# Fitting a minibinder to adenine phosphoribosyltransferase

How can a small helical protein grip a surface that mixes greasy side chains, charged groups and loop backbone? Burying nonpolar atoms is generally favorable, but a polar group stripped of its water needs a new partner. This site on bacterial adenine phosphoribosyltransferase poses that problem to a 67-residue minibinder.

Target sequence: MFEETLKFYQNFPKEGINFVDIMPFMQDKEVFTKLIGEIGRHVTAPTVAAPEARAFLFCAPLLTSDSGVTNVVPFRKKGKLPHSGDDLQSIEIMKEYGPDNLYFRKSDIAAGKAEDGIFKIAIIDDVLATGGTAEGIAKALDALTIDVDGKEYGVKVTEFIFLAELDGLYGRNRLEKIAPVHSIAHIR

Starting binder: SMMEAQAEFDRILIELYNLGRGNPDVDRAYKRLVGQYEAAETLAEKRAVIADLRRDVEQTRRELAAQ

Predicted starting complex, target first:
């Protein structure tokens, strides 16, 4: 069902790429409702983190679902997040086509729920290819400490969730060293 | 660096994947190369796997261009 909803575009954005288009999920209310339900059944953390931009479309609906998700932390390109003091954090990710930076705010994580001194976070993205972006985000979060009113908290990535997985790229192998990986649709 | 090697491996891996979709012989070769890269511990070993992958992609690309 979910695999049949996906569309593919050859040689986009570059020659040799088979682009996975996830927008059809947003063009059928019944399919979208089932998709959000399926994501919600896999997520165990109260906070979800996602890189811009397409993944945001699937994180916000979780706040209104039957899942336990209560908080969304966006990872964005430079200059997109308002901040003050030392709130803004940056990470360098070596993507397939060169280095890139993503930014997030510690205050967005601190707005969520902690358990036993740790903010637990699920990472959500639209497509799992080689896993480089998700791995970079997870390593930065697992290394992070956050001071809230003089008390230090840790951060722990509890799972990865993807709408579509390119099974033949085996990106799950590197991510599973960090946390369990769940994918809604599989492209073989 | 190891980070740069990983990014290069990933880029070339995506090329081979897209060129060989639907071909089980290509998928088996691809799975082997991923396994070899993951098992390699040093930068030099990982670079050797990247070199093998690069040759496979270039050969495949040339064969398709000749059609």
């Amino acid at each position: 069902m979910f695999e049949e909803t996906l569309k593919f575009y050859q040689n986009f954005p570059k020659e040799g790429i088979n682009f996975v288009d996830i927008m059809p999920f947003m063009q059928d209310k019944e399919v979208f409702t089932k998709l959000i339900g399926e994501i919600g059944r896999h997520v165990t953390a109260p906070t979800v983190a996602a890189p811009e931009a397409r993944a945001f479309l699937f994180c916000a609906p979780l706040l209104t679902s039957d899942s336990g998700v209560t908080n969304v932390v966006p990872f964005r390109k430079k200059g997109k997040l308002p901040h003050s003091g030392d709130d803004l954090q940056s990470i360098e990710i070596m993507k397939e086509y060169g280095p890139d930076n993503l930014y997030f705010r510690k205050s967005d994580i601190a707005a969520g729920k902690a358990e036993d001194g740790i903010f637990k976070i699920a990472i959500i993205d639209d497509v799992l290819a080689t896993g480089g972006t998700a791995e970079g985000i997870a390593k930065a979060l697992d290394a992070l400490t956050i001071d809230v009113d003089g008390k230090e908290y840790g951060v722990k990535v509890t799972e990865f969730i993807f709408l579509a997985e390119l099974d033949g790229l085996y990106g799950r192998n590197r991510l599973e060293k960090i946390a369990p990986v769940h994918s809604i649709a599989h492209i073989r | 660096s190891m980070m740069e090697a990983q990014a290069e491996f990933d880029r070339i891996l995506i090329e081979l994947y897209n060129l060989g979709r639907g071909n089980p012989d290509v998928d088996r070769a691809y799975k082997r190369l991923v396994g070899q890269y993951e098992a390699a511990e040093t930068l030099a070993e990982k670079r050797a796997v990247i070199a093998d992958l690069r040759r496979d992609v270039e050969q495949t690309r040339r064969e398709l261009a000749a059609q």

All structures and binding changes here come from a computational model judging predicted interfaces, and none is measured. Each mutant is made from and compared with the working design, the best one so far.

## 1. Gln6Tyr

Binder Gln6 lies in helix 1. The starting design cannot be placed reliably on the target, so its contacts are unknown. What does Gln6Tyr do to binding?

Result: A reduction is predicted, and the mutation is discarded. Tyrosine replaces a flexible amide with a bulky ring, but the mutant's placement is also uncertain, so no contact explains the loss.

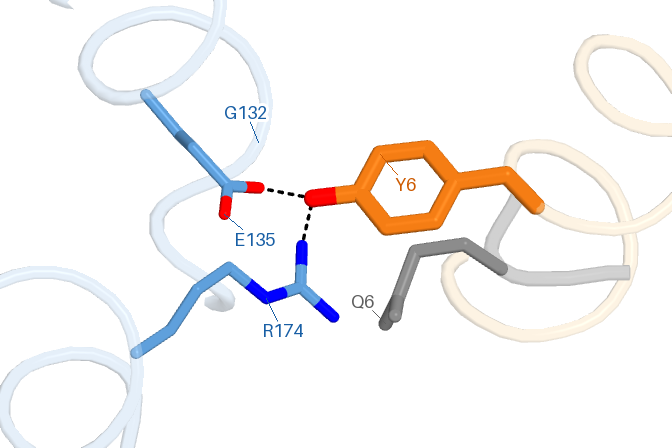
Gln6Tyr near target Gly132, Glu135 and Arg174, with the old side chain gray, the new one orange and target residues blue. Here and below, any dashes link polar atoms that lie close in one sampled model; only those that persist from model to model count as bonds in the text.

## 2. Met3Arg and Asp27Glu

Binder Met3 is in helix 1 and Asp27 in helix 2, neither with a known partner. If the budget covers only mutants that improve binding, does Met3Arg with Asp27Glu qualify?

Result: It does not; predicted binding is about flat. Adding a positive charge and lengthening an acid leaves the docking unresolved, and the starting design stays.

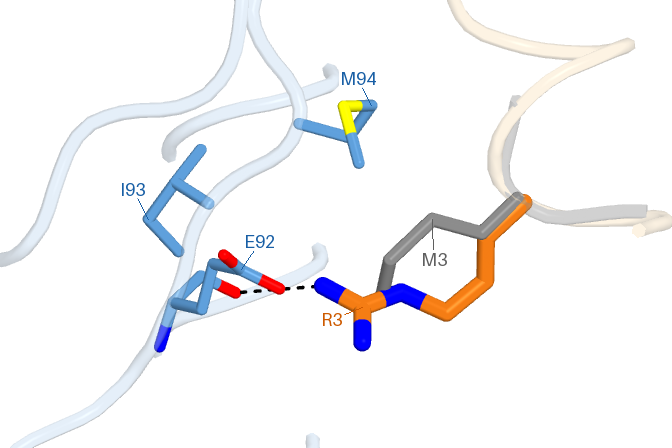
Met3Arg with target Glu92, Ile93 and Met94.

## 3. Ile14Ser and Glu38Ser

This mutant puts small, polar serines in place of the binder's nonpolar Ile14 in helix 1 and acidic Glu38 in helix 2. Is it worth making?

Result: Probably not; binding is predicted to fall. There is still no dependable geometry to inspect. Lost nonpolar surface, lost charge or serine's weak preference for helices could contribute, and neither mutation can be blamed alone.

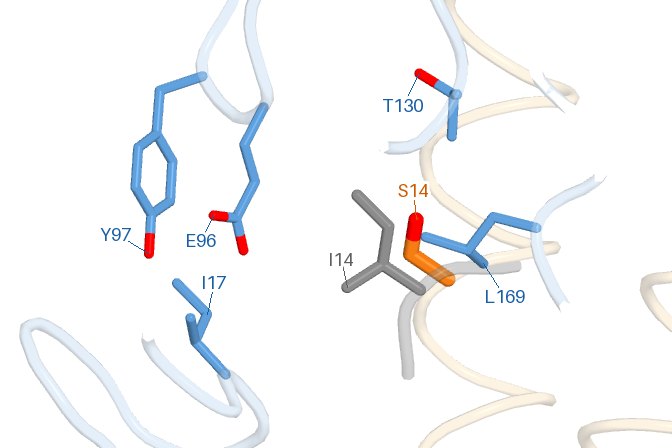
Ile14Ser with target Ile17, Glu96, Tyr97, Thr130 and Leu169.

## 4. Ile14Thr

Ile14Thr keeps a branched side chain in binder helix 1 but makes it smaller and more polar. Would dropping it from the panel mean missing a better binder?

Result: No, it is predicted to bind about the same, so Ile14 stays. Threonine may preserve enough of isoleucine's shape, although the complex remains too uncertain to confirm that.

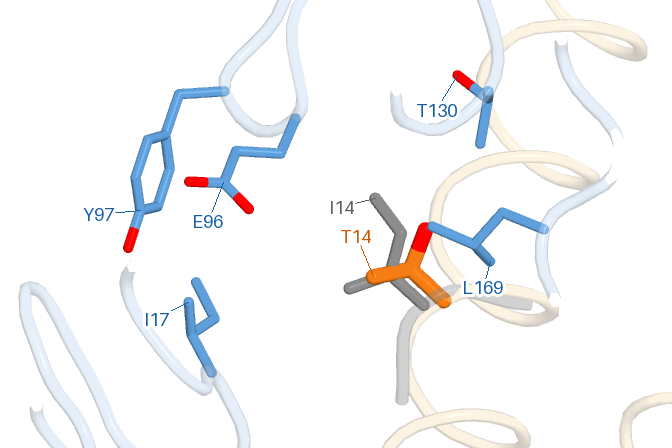
Ile14Thr with target Ile17, Glu96, Tyr97, Thr130 and Leu169.

## 5. Asp10Glu and Leu13Phe

Binder Asp10 and Leu13 sit about a turn apart in helix 1. If both were enlarged, by Asp10Glu and Leu13Phe, would binding suffer?

Result: Yes, modelled binding suffers, and the pair is set aside. Charge and nonpolar character are conserved, which hints that size or shape matters at one or both positions. No trustworthy contacts are available to check this.

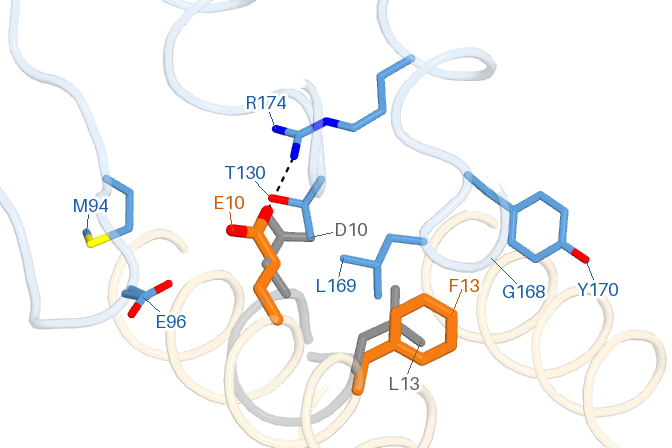
Asp10Glu and Leu13Phe amid target residues including Met94, Thr130, Leu169 and Arg174.

## 6. Asp10Leu and Leu13Val

At the same binder positions, Asp10Leu removes a charge and Leu13Val shortens a nonpolar side chain. Does this give the target a stronger partner than the working design?

Result: No, a weaker one is predicted, again without a settled placement. The lost acid or valine's poorer fit to a helix might be responsible. The original Asp10 and Leu13 outperform both replacement pairs and are kept.

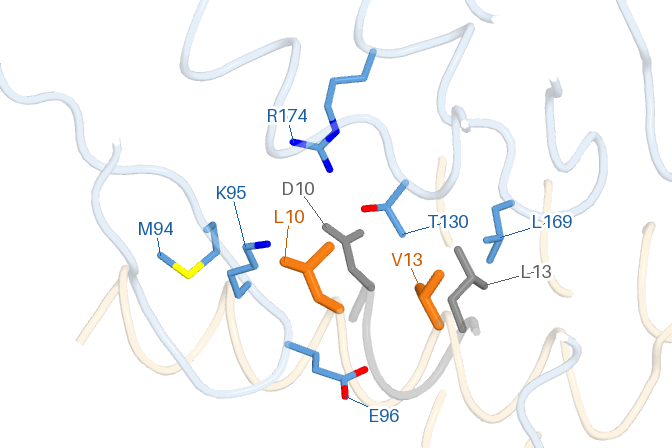
Asp10Leu and Leu13Val amid target residues including Glu96, Thr130, Leu169 and Arg174.

## 7. Tyr30Leu

Binder Tyr30, in helix 2, has no assignable contacts in the working design, which is still the starting sequence. Tyr30Leu trades its phenol ring for a smaller aliphatic group. What is the binding outcome?

Result: A large predicted improvement, and this mutant becomes the working design. The binder now takes a defined position on the target, yet Leu30 only grazes target Gly168 and Tyr170. Such light contact hardly explains the gain. A plausible inference is that tyrosine obstructed docking, or that leucine lets the binder's helices pack in a more suitable arrangement.

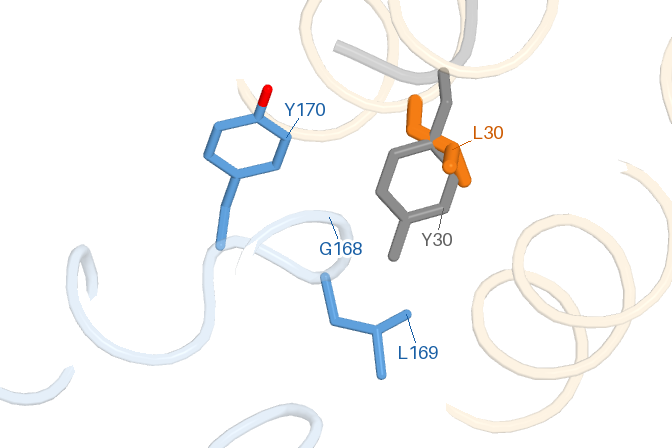
Tyr30Leu with target Gly168, Leu169 and Tyr170.

## 8. Arg21Lys

Binder Arg21, in the loop after helix 1, rests against target Asn18. Does Arg21Lys earn a place in a budget reserved for improved binders?

Result: No; computed binding is essentially level, and Arg21 stays. Lys21 only brushes target Asn18, Ile187 and Arg188, while binder Tyr17 loses its packing against Arg188. These packing contacts seem to be worth little, or to be offset by the new ones.

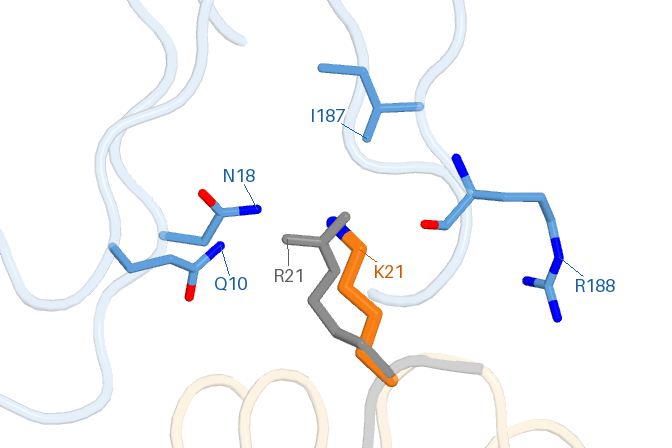
Arg21Lys with target Gln10, Asn18, Ile187 and Arg188.

## 9. Tyr17Phe

Binder Tyr17, in helix 1, lies against target Leu166, Gly168, Leu169 and Arg188, and hydrogen-bonds to the Arg188 backbone. Is Tyr17Phe, which removes only the hydroxyl, worth trying?

Result: Probably not; weaker binding is expected, so Tyr17 is retained. Phe17 contacts the same residues but cannot make the hydrogen bond, and binder Arg21 loses its packing with target Asn18. The likeliest cost is leaving a target backbone group beside a ring that offers no polar partner.

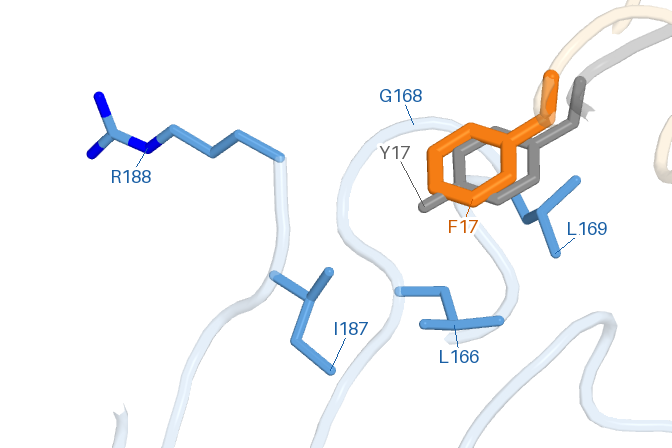
Tyr17Phe with target Leu166, Gly168, Leu169, Ile187 and Arg188.

## 10. Glu4Asp

Binder Glu4, early in helix 1, makes glancing contact with target Met94. Would skipping Glu4Asp mean overlooking a better binder?

Result: No, predicted binding is much the same, and Glu4 stays. The shorter acid still skims Met94, which offers neither residue a charged partner. Binder Arg21 again loses its packing with target Asn18, here without penalty, supporting the hydrogen bond as the explanation for Tyr17Phe.

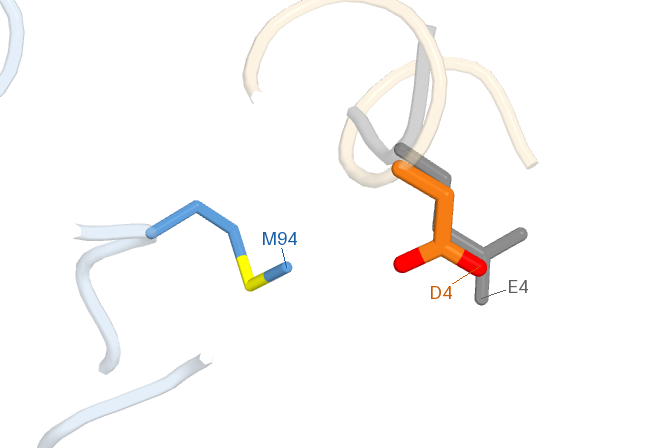
Glu4Asp beside target Met94.

## 11. Met3Arg and Asp27Glu

With Leu30 in place, binder Met3 sits against target Glu92 and Met94, and binder Asp27 just reaches target Tyr170. If Met3Arg and Asp27Glu were made in this background, would binding suffer?

Result: No, binding is predicted to improve, and both mutations join the working design. Arg3 forms a salt bridge with target Glu92 and a hydrogen bond to its backbone. Glu27, one methylene longer than aspartate, forms a salt bridge with target Arg188. Elsewhere, binder Asn18 gains packing against target Ile17, and binder Glu38 gains packing and a hydrogen bond with target Asn173.

Complementary charges probably help, though this mutant cannot divide the credit. The same pair is neutral in mutant 2, suggesting that it pays only once the binder is well seated.

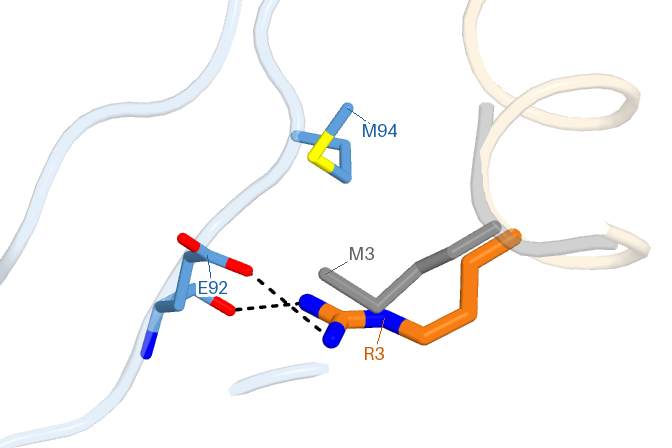
Met3Arg with target Glu92 and Met94.

## 12. Arg11Met

Binder Arg11, in helix 1, leans on target Glu96. Does the uncharged replacement Arg11Met give the target a stronger partner?

Result: No, an equivalent one in the model, so Arg11 remains. Met11 leans on Glu96 too. Despite the opposite charges, arginine apparently contributes mainly a long chain for packing, which methionine can also supply.

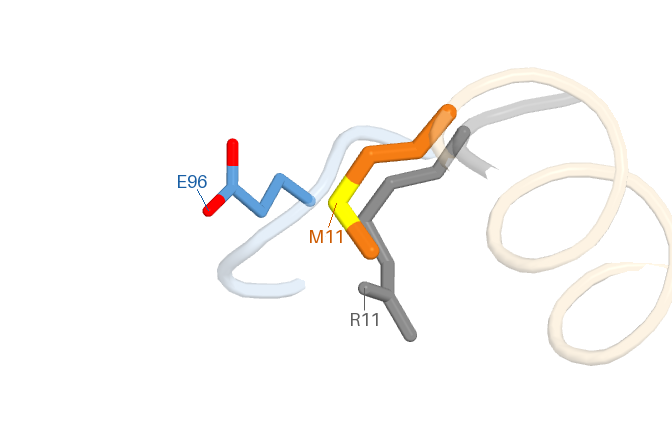
Arg11Met beside target Glu96.

## 13. Arg3Ser

Binder Arg3 engages both the side chain and the backbone of Glu92, on a target strand. What happens to binding when Arg3Ser cuts it short?

Result: No meaningful shift is predicted, and Arg3 is kept. Ser3 loses both Glu92 interactions and only grazes target Met94, while binder Glu4 settles more closely against that methionine. The new packing may compensate, or the salt bridge may barely repay the cost of shedding water. Either way, arginine appears dispensable here.

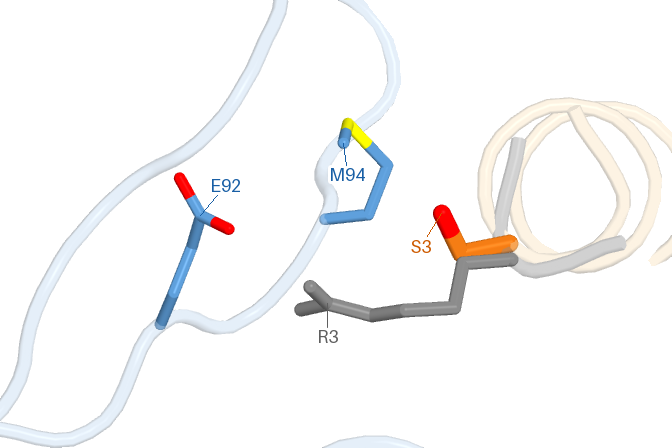
Arg3Ser with target Glu92 and Met94.

## 14. Glu27Tyr

Binder Glu27, in helix 2, pairs with the positive charge of target Arg188. If only gains in binding justify the expense, does Glu27Tyr qualify?

Result: It does not; predicted binding goes down, and Glu27 stays. Tyr27 loses the salt bridge and makes only faint contact with target Tyr170, as Asp27 does. Together, the three variants suggest that this position needs both negative charge and sufficient reach.

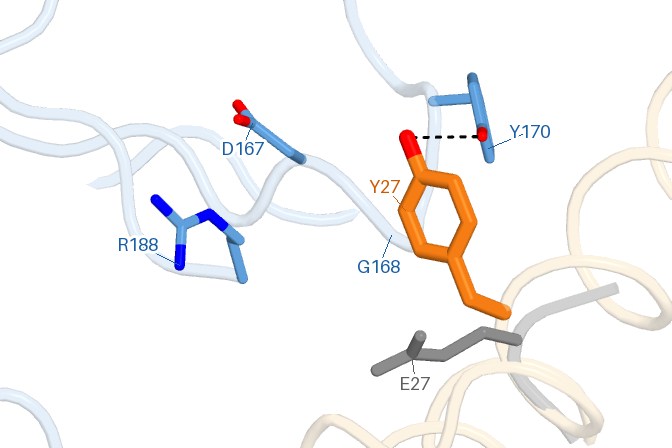
Glu27Tyr with target Asp167, Gly168, Tyr170 and Arg188.

## 15. Glu4Met and Arg21Thr

Binder Glu4 in helix 1 skims target Met94, and binder Arg21 in the loop rests on target Asn18. Is combining Glu4Met with Arg21Thr worthwhile?

Result: Not for binding; no real change is expected, and the pair is not adopted. Neither new side chain keeps a consistent contact with the target. Along with Glu4Asp and Arg21Lys, this suggests that both positions are peripheral.

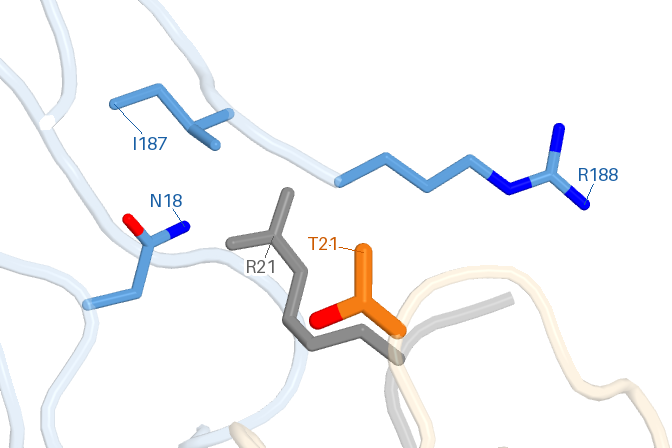
Arg21Thr with target Asn18, Ile187 and Arg188.

## What this target wants from a binder

The best design carries Tyr30Leu, Met3Arg and Asp27Glu. It is predicted to bind far better than the start, with a confidently modelled interface.

Final binder: SMREAQAEFDRILIELYNLGRGNPDVERALKRLVGQYEAAETLAEKRAVIADLRRDVEQTRRELAAQ

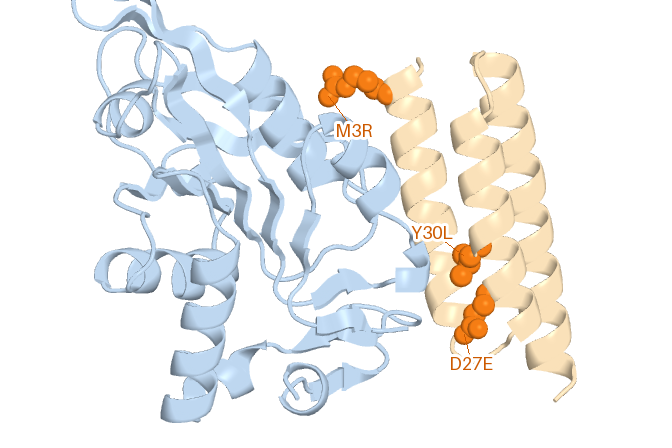
The whole final complex, with the target pale blue, the binder pale orange and the side chains that differ from the start as orange spheres.

The predictions favor leucine over tyrosine at binder position 30, where the largest gain comes with little direct contact. They also favor two polar links to target Arg188: a tyrosine at position 17 to hydrogen-bond with its backbone, and a glutamate at position 27 to reach its charge.

Along helix 1, binder Leu13, Ile14 and Tyr17 cover target Leu169 with nonpolar surface. Binder Asp10 forms a salt bridge with target Arg174, against which binder Gln6 also rests. On helix 2, binder Lys31 and Val34 lie against target Tyr170, and binder Glu38 hydrogen-bonds to target Asn173. The evidence is thinner here, since positions 10, 13 and 38 change only in pairs, and 31 and 34 are untested.

Binder positions 3, 4, 11 and 21 tolerate the replacements tried. The predictions argue against a bulky ring at position 6, removing the hydroxyl at 17, trading the acid at 27 for an aromatic, placing serines at both 14 and 38, or replacing Asp10 and Leu13 together.